# Tuning a minibinder against a DUF2383 protein

The target was a DUF2383 domain-containing protein from Planctomycetota: MAAKQAVQEHEAHVGETKAIANHDHDLVHELSKRIDGVWRYDQYLANAKGHDEVRDLWQELKRQDQANVDRLKDLIRKEIQAGCF

The starting design was a helical minibinder of 92 residues: SNKISVLFMLDILTVALYVSGTLSQEALMDIAKEIEKYLKKGTLTAEEAKEIFKKNVAPYVPESKQERLLDAIDEFAETGSLQKIFEIAFEN

This is the structural model for those sequences.
């Protein structure tokens, strides 16, 4: 078990040396997830006909995800301009 | 280096085109819907992912730029850098 643990730790460090920075991965992944969310809440709303309080929640979460999309787009553009990507 | 999933490669490509202003948010959502259809049938191959990408961006992105983006995403697995992909996406 100790030797297996040590090998896994070494492979993770090597991957970080050659792989995308975790920061860049997180930004791309999160933006994609927030865009998916906007569309998914539209599906939830279509399915929740007659469920007013649940529909209110879906609309709120959609607004939050749209705000997250807009902010993430802006932050990624800033990262590109700074040469951080 | 870690393997990069086909889905994350698609995310990189579509996000780059969205952030550059080439694709609208609605266009990205249409691509996401199509990807979900393939995932419900099973796994998505790299070849299928490339065809979905090309089909959906064809109205907005010249074919030569599509191919350059696809070449750059293949190189990304070796370099770990998004820089070339985003540079191509921002070209006029």
């Amino acid at each position: 078990m100790a030797a297996k643990q040590a090998v896994q730790e070494h492979e993770a460090h090597v991957g970080e040396t050659k792989a995308i920075a975790n920061h860049d991965h997180d930004l791309v992944h999160e933006l994609s997830k927030r865009i998916d969310g906007v569309w998914r809440y539209d599906q939830y709303l279509a399915n929740a006909k007659g469920h007013d309080e649940v529909r209110d929640l879906w609309q709120e979460l959609k607004r939050q995800d749209q705000a997250n999309v807009d902010r993430l787009k802006d932050l990624i553009r800033k990262e590109i301009q700074a040469g951080c990507f | 280096s870690n393997k990069i999933s086909v889905l994350f490669m698609l995310d990189i490509l579509t996000v780059a085109l969205y952030v550059s202003g080439t694709l609208s948010q609605e266009a990205l959502m249409d691509i996401a819907k199509e990807i979900e259809k393939y995932l419900k049938k099973g796994t998505l191959t790299a070849e299928e992912a490339k065809e979905i990408f090309k089909k959906n961006v064809a109205p907005y992105v010249p074919e030569s730029k599509q191919e350059r983006l696809l070449d750059a995403i293949d190189e990304f697995a070796e370099t770990g850098s998004l820089q070339k992909i985003f540079e191509i996406a921002f070209e006029n």

Every structure and outcome here is a computer prediction, with nothing measured in the lab.

The binder's first helix lay across the target's helices. Its F8, V15, Y18 and V19 covered a largely hydrophobic surface that included target V28, L31, I35 and I76, while its D11 hydrogen-bonded to target S32. Helix 2 reached target W39, R40 and Q66, and helix 5 rested against target I80 and F85. Each variant was built on the best design so far and compared with it.

## 1. D11I

With D11I applied in helix 1, predicted binding was reduced. The aspartate had hydrogen-bonded to target S32, whereas isoleucine only grazed target V28 and S32. Its side chain cannot accept a hydrogen bond, which probably explains the loss.

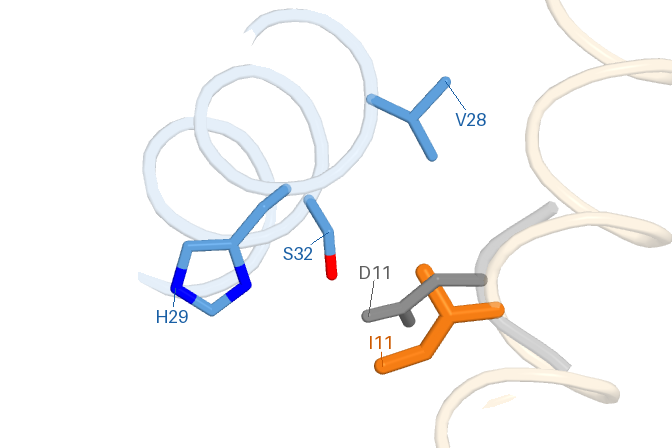
D11I beside target V28, H29 and S32, with the old side chain in gray, the new one in orange and target residues in blue. In every panel, a dashed line is a polar contact in that particular model; only those that persist from model to model count as bonds in the text.

## 2. E78L

Under the E78L variant, the modelled interaction was essentially unaffected, and the mutation was not kept. This helix 4 glutamate had only brushed target K18, and leucine found no lasting partner, so little seemed to be at stake.

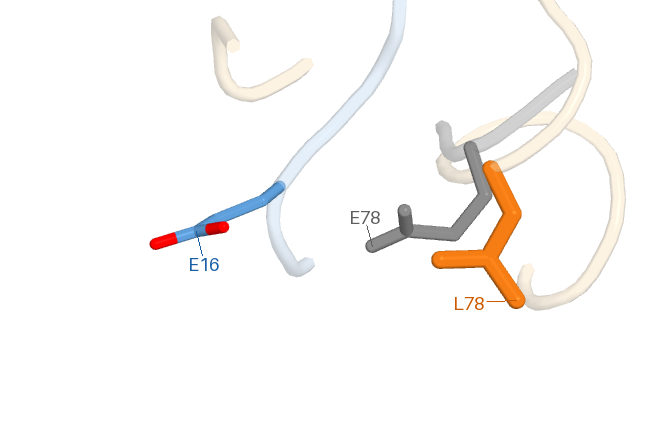
E78L near target E16, with the old binder overlaid on the new pose.

## 3. Q25M

Once Q25M was introduced in helix 2, the computed interaction weakened. Methionine traded a hydrogen bond with target Q66 for packing against target I35 and V38. Binder F86 gained target I76, but binder Y18 lost target L31 and binder K33 lost target W39. The new packing apparently did not cover the losses.

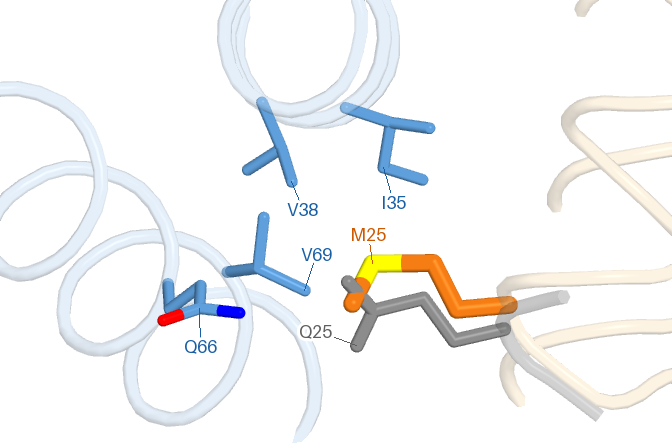
Q25M among target I35, V38, Q66 and V69.

## 4. D11L

With D11L in place, predicted binding fell sharply. The binder could no longer be placed reliably, so leucine's contacts are unknown. Like isoleucine, it removed the group that bonded to target S32, suggesting that a greasy side chain is a poor substitute here.

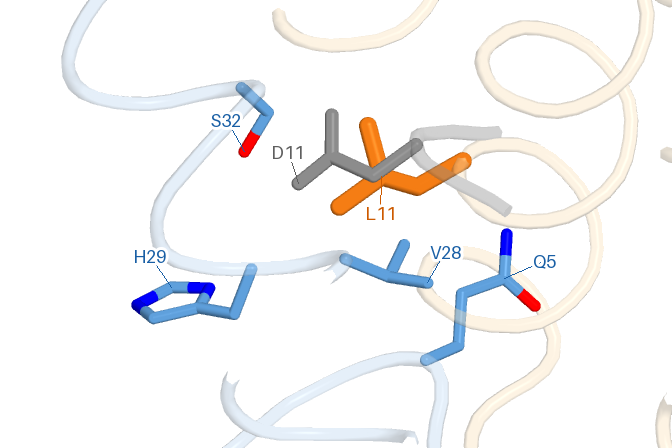
D11L with target Q5, V28, H29 and S32.

## 5. Q25K

Under Q25K, expected binding stayed about level, and glutamine was retained. Lysine replaced the hydrogen bond to target Q66 with a salt bridge to target D70 and packing against target V69. The binder shifted, gaining contact with target H25 and H29 while losing some with target I20 and I35. These exchanges may have cancelled out.

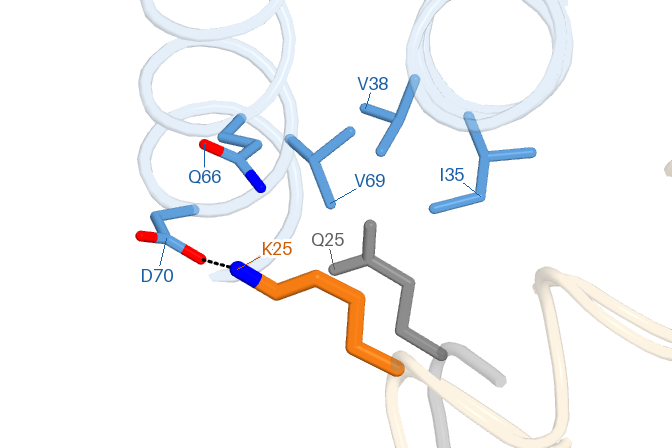
Q25K near target Q66, V69 and D70.

## 6. E36R

Once E36R was made in helix 2, the predicted interaction persisted much as before, so glutamate stayed. It had formed a salt bridge with target R40, while arginine paired with target D36 and leaned on target W39. With both charges nearby, the target seemed able to accommodate either.

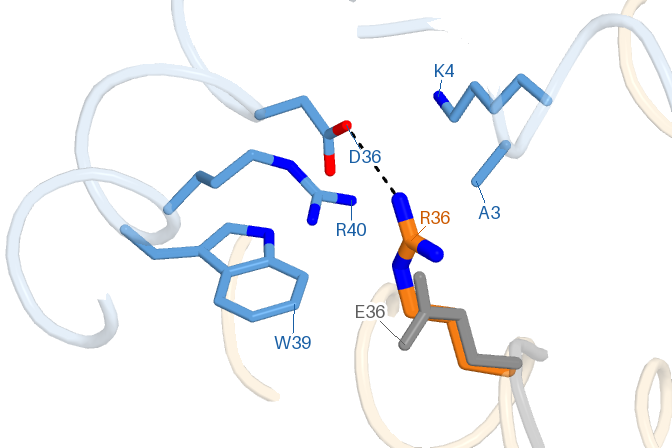
E36R with target D36, W39 and R40, the old binder overlaid on the new pose.

## 7. Q83W

With Q83W applied in helix 5, modelled binding was greatly reduced. Glutamine had only skimmed target F85, whereas tryptophan pressed against target G83 and the binder shifted. Although some packing was gained elsewhere, binder D11 lost its bond to target S32 and binder V15 left target V28. The bulky ring may have disturbed helix 1 from a distance.

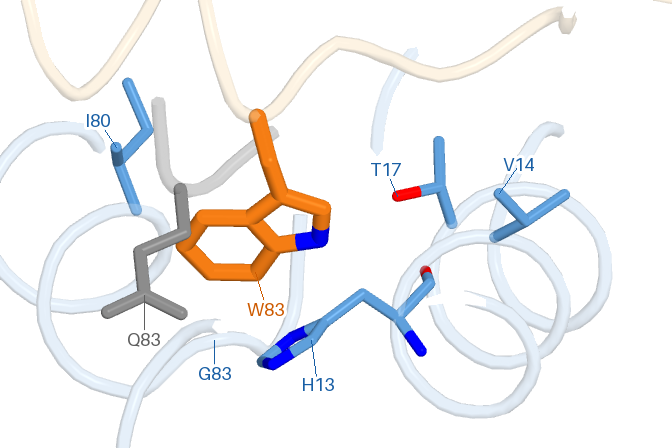
Q83W with target I80 and G83, the old binder overlaid on the new pose.

## 8. Y18W

Under Y18W, the computed interaction was strongly disfavoured. This helix 1 tyrosine had nestled among target L31, I35, V69 and K73. Tryptophan may be too large for that space, though no dependable pose emerged to show it.

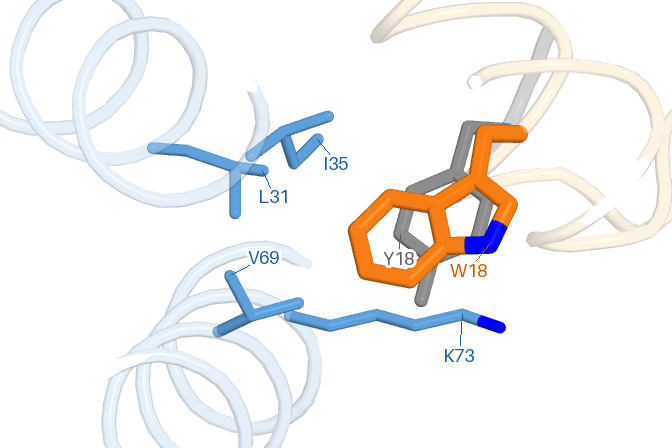
Y18W with target L31, I35, V69 and K73.

## 9. Y18F

Once Y18F was introduced, the predicted interaction strengthened, and this became the best design so far. Phenylalanine kept the contacts with target L31, I35, V69 and K73, while a shift in pose took binder F76 and L82 off target I20. The contacts alone do not explain the gain. Plausibly, this mostly nonpolar pocket preferred a ring without a hydroxyl, which is costly to bury unpaired.

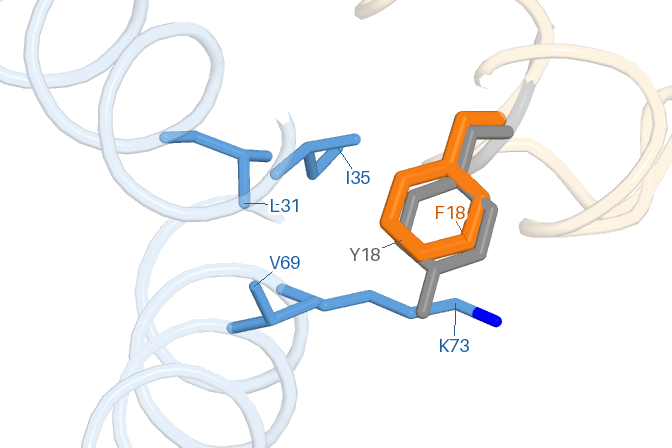
Y18F with target L31, I35, V69 and K73.

## 10. Q25D

With Q25D added to the Y18F design, expected binding was reduced. Aspartate lost the hydrogen bond to target Q66 and found no stable replacement. As the binder moved, its F18 left target L31 and I35, and its M29 left target W39. Aspartate may be too short here, and target D70 could repel its charge.

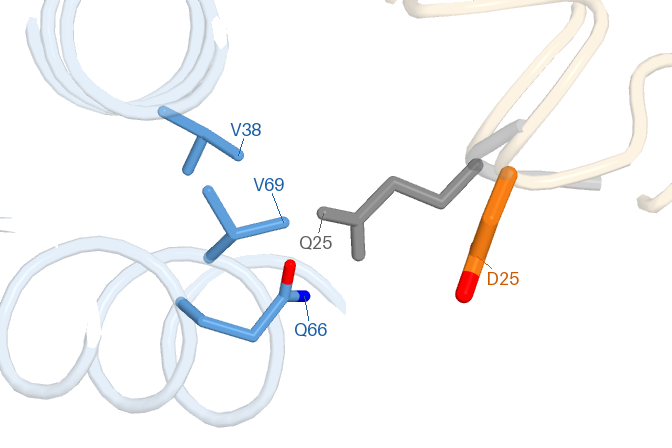
Q25D near target V38, Q66 and V69.

## 11. L82H

Under L82H in helix 5, modelled binding was much weaker. Leucine had sat against target D24 and F85, and histidine kept both while adding a hydrogen bond to D24. But the pose shifted: binder V19 gained target K73, while binder D11 lost target S32 and binder F18 lost target I35. The new bond seemingly came at the expense of helix 1.

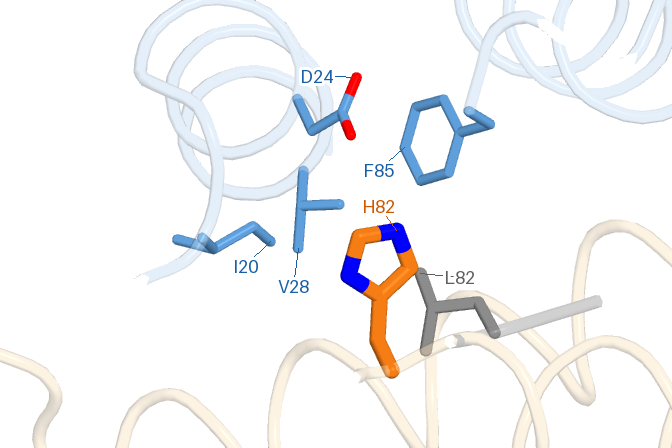
L82H with target I20, D24, V28 and F85.

## 12. T14I

Once T14I was made in helix 1, predicted binding hardly changed, and the mutation was set aside. Neither threonine nor isoleucine touched the target consistently, which fits the neutral result.

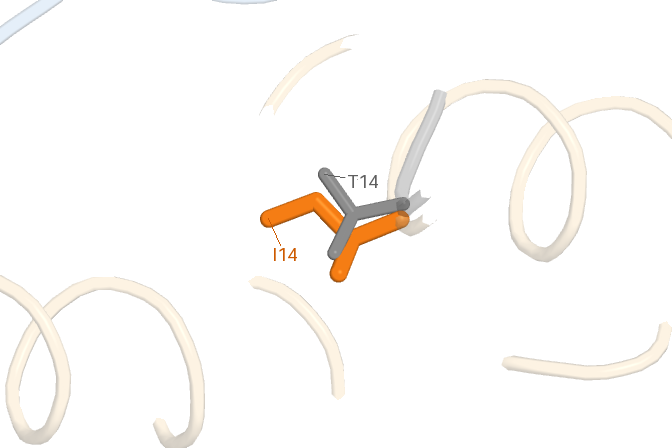
T14I, with no target residue close enough to draw.

## 13. L23V

With L23V applied, computed binding was roughly maintained, and leucine stayed. In the loop after helix 1, neither side chain engaged the target steadily. A shift in pose separated binder F86 from target V28 at no apparent cost.

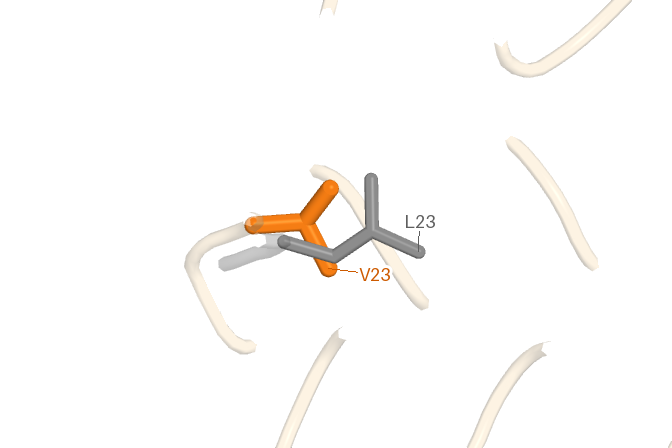
L23V, with no target residue within drawing distance.

## 14. S20L

Under S20L, the predicted interaction was favoured, and the mutation joined Y18F in the best design so far. At the end of helix 1, serine had lightly touched target R77, and leucine made no persistent contact, so local contacts do not explain the gain. The binder did adopt a different pose, suggesting an indirect effect.

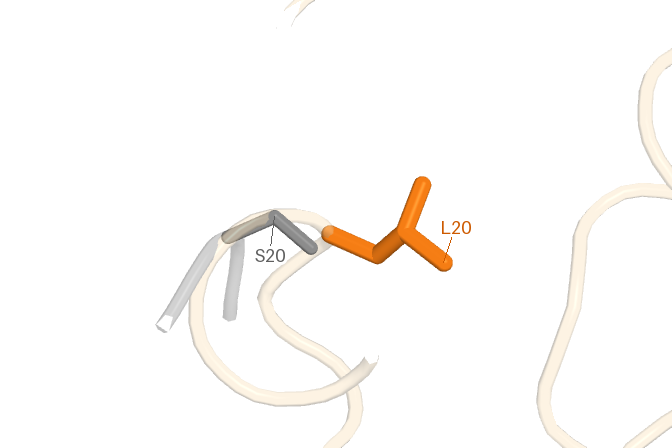
S20L, with the old binder overlaid on the new pose and no target residue near enough to draw.

## 15. Q25L

Once Q25L was introduced into Y18F+S20L, the modelled interaction remained about the same, and the mutation was not kept. In the new pose, glutamine lay against target W39 instead of bonding to target Q66. Leucine kept that packing and added target M1, while binder Q83 gained packing against target F85. With no hydrogen bond left to lose, a nonpolar residue was perhaps easier to tolerate.

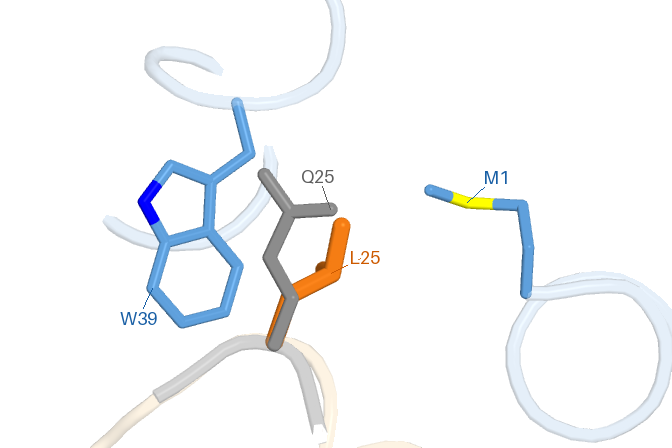
Q25L beside target M1 and W39.

## 16. D11T

With D11T applied, expected binding dropped steeply. Aspartate had by now been hydrogen-bonding to both target H29 and S32, and the threonine variant gave no trustworthy pose. Alongside isoleucine and leucine, this suggests that the site needs the carboxylate's charge or geometry, which a hydroxyl cannot supply.

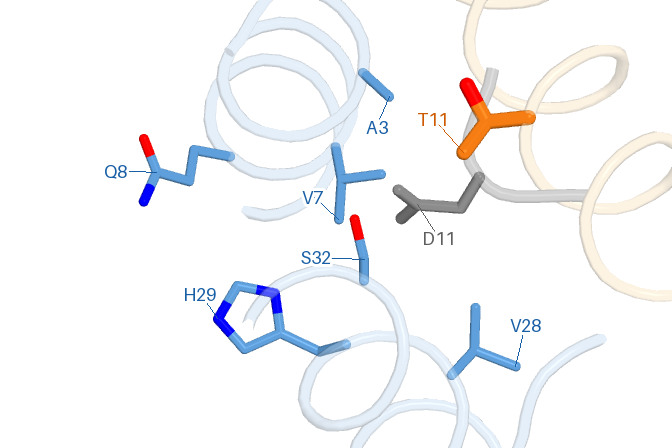
D11T with target V28, H29 and S32.

## 17. T14I

Under T14I, this time on Y18F+S20L, the predicted interaction was disfavoured. Threonine now grazed target S32 and I35, and isoleucine packed against both. The extra bulk may have crowded the spot where binder D11 bonded. A mutation that was neutral away from the target carried a cost once the pose brought it close.

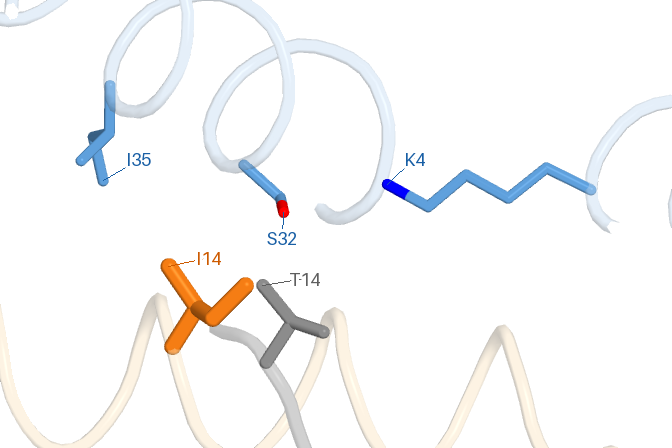
T14I near target K4, S32 and I35.

## The final design and what the target wants

The best design overall was Y18F+S20L: SNKISVLFMLDILTVALFVLGTLSQEALMDIAKEIEKYLKKGTLTAEEAKEIFKKNVAPYVPESKQERLLDAIDEFAETGSLQKIFEIAFEN

It was predicted to bind far better than the starting design, with a confidently modelled interface.

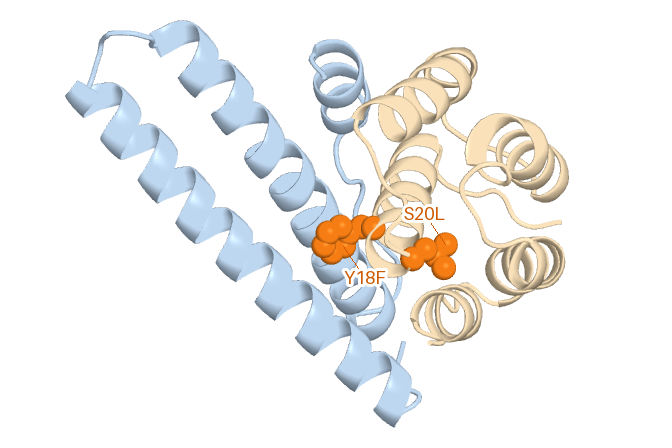
The final complex, with the target in pale blue, the binder in pale orange and the Y18F and S20L side chains as orange spheres.

The predictions favour a binder anchored by helix 1. That means aspartate at position 11 to hydrogen-bond with target H29 and S32, and phenylalanine at 18 against target I35, V69 and K73. Binder F8 and V15 supplied hydrophobic packing around target V28, though neither was varied. Leucine at 20 was also favoured, apparently indirectly.

Helix 5 formed the other main contact surface. Its hydrophobic L82, F86 and F90 covered the patch around target I76, I80 and F85, while its Q83 hydrogen-bonded to the target's backbone at I80 and F85. Binder L23, Q25 and L28 gathered around target W39. Position 25 tolerated lysine or leucine in the poses where they were tried, but nothing beat glutamine.

The predictions argue against nonpolar residues or threonine at binder position 11, tryptophan at 18 or 83, and histidine at 82. They also disfavoured methionine or aspartate at 25 in the earlier poses, and isoleucine at 14 in the final one. Above all, they favour keeping helix 1 seated over gaining a contact elsewhere.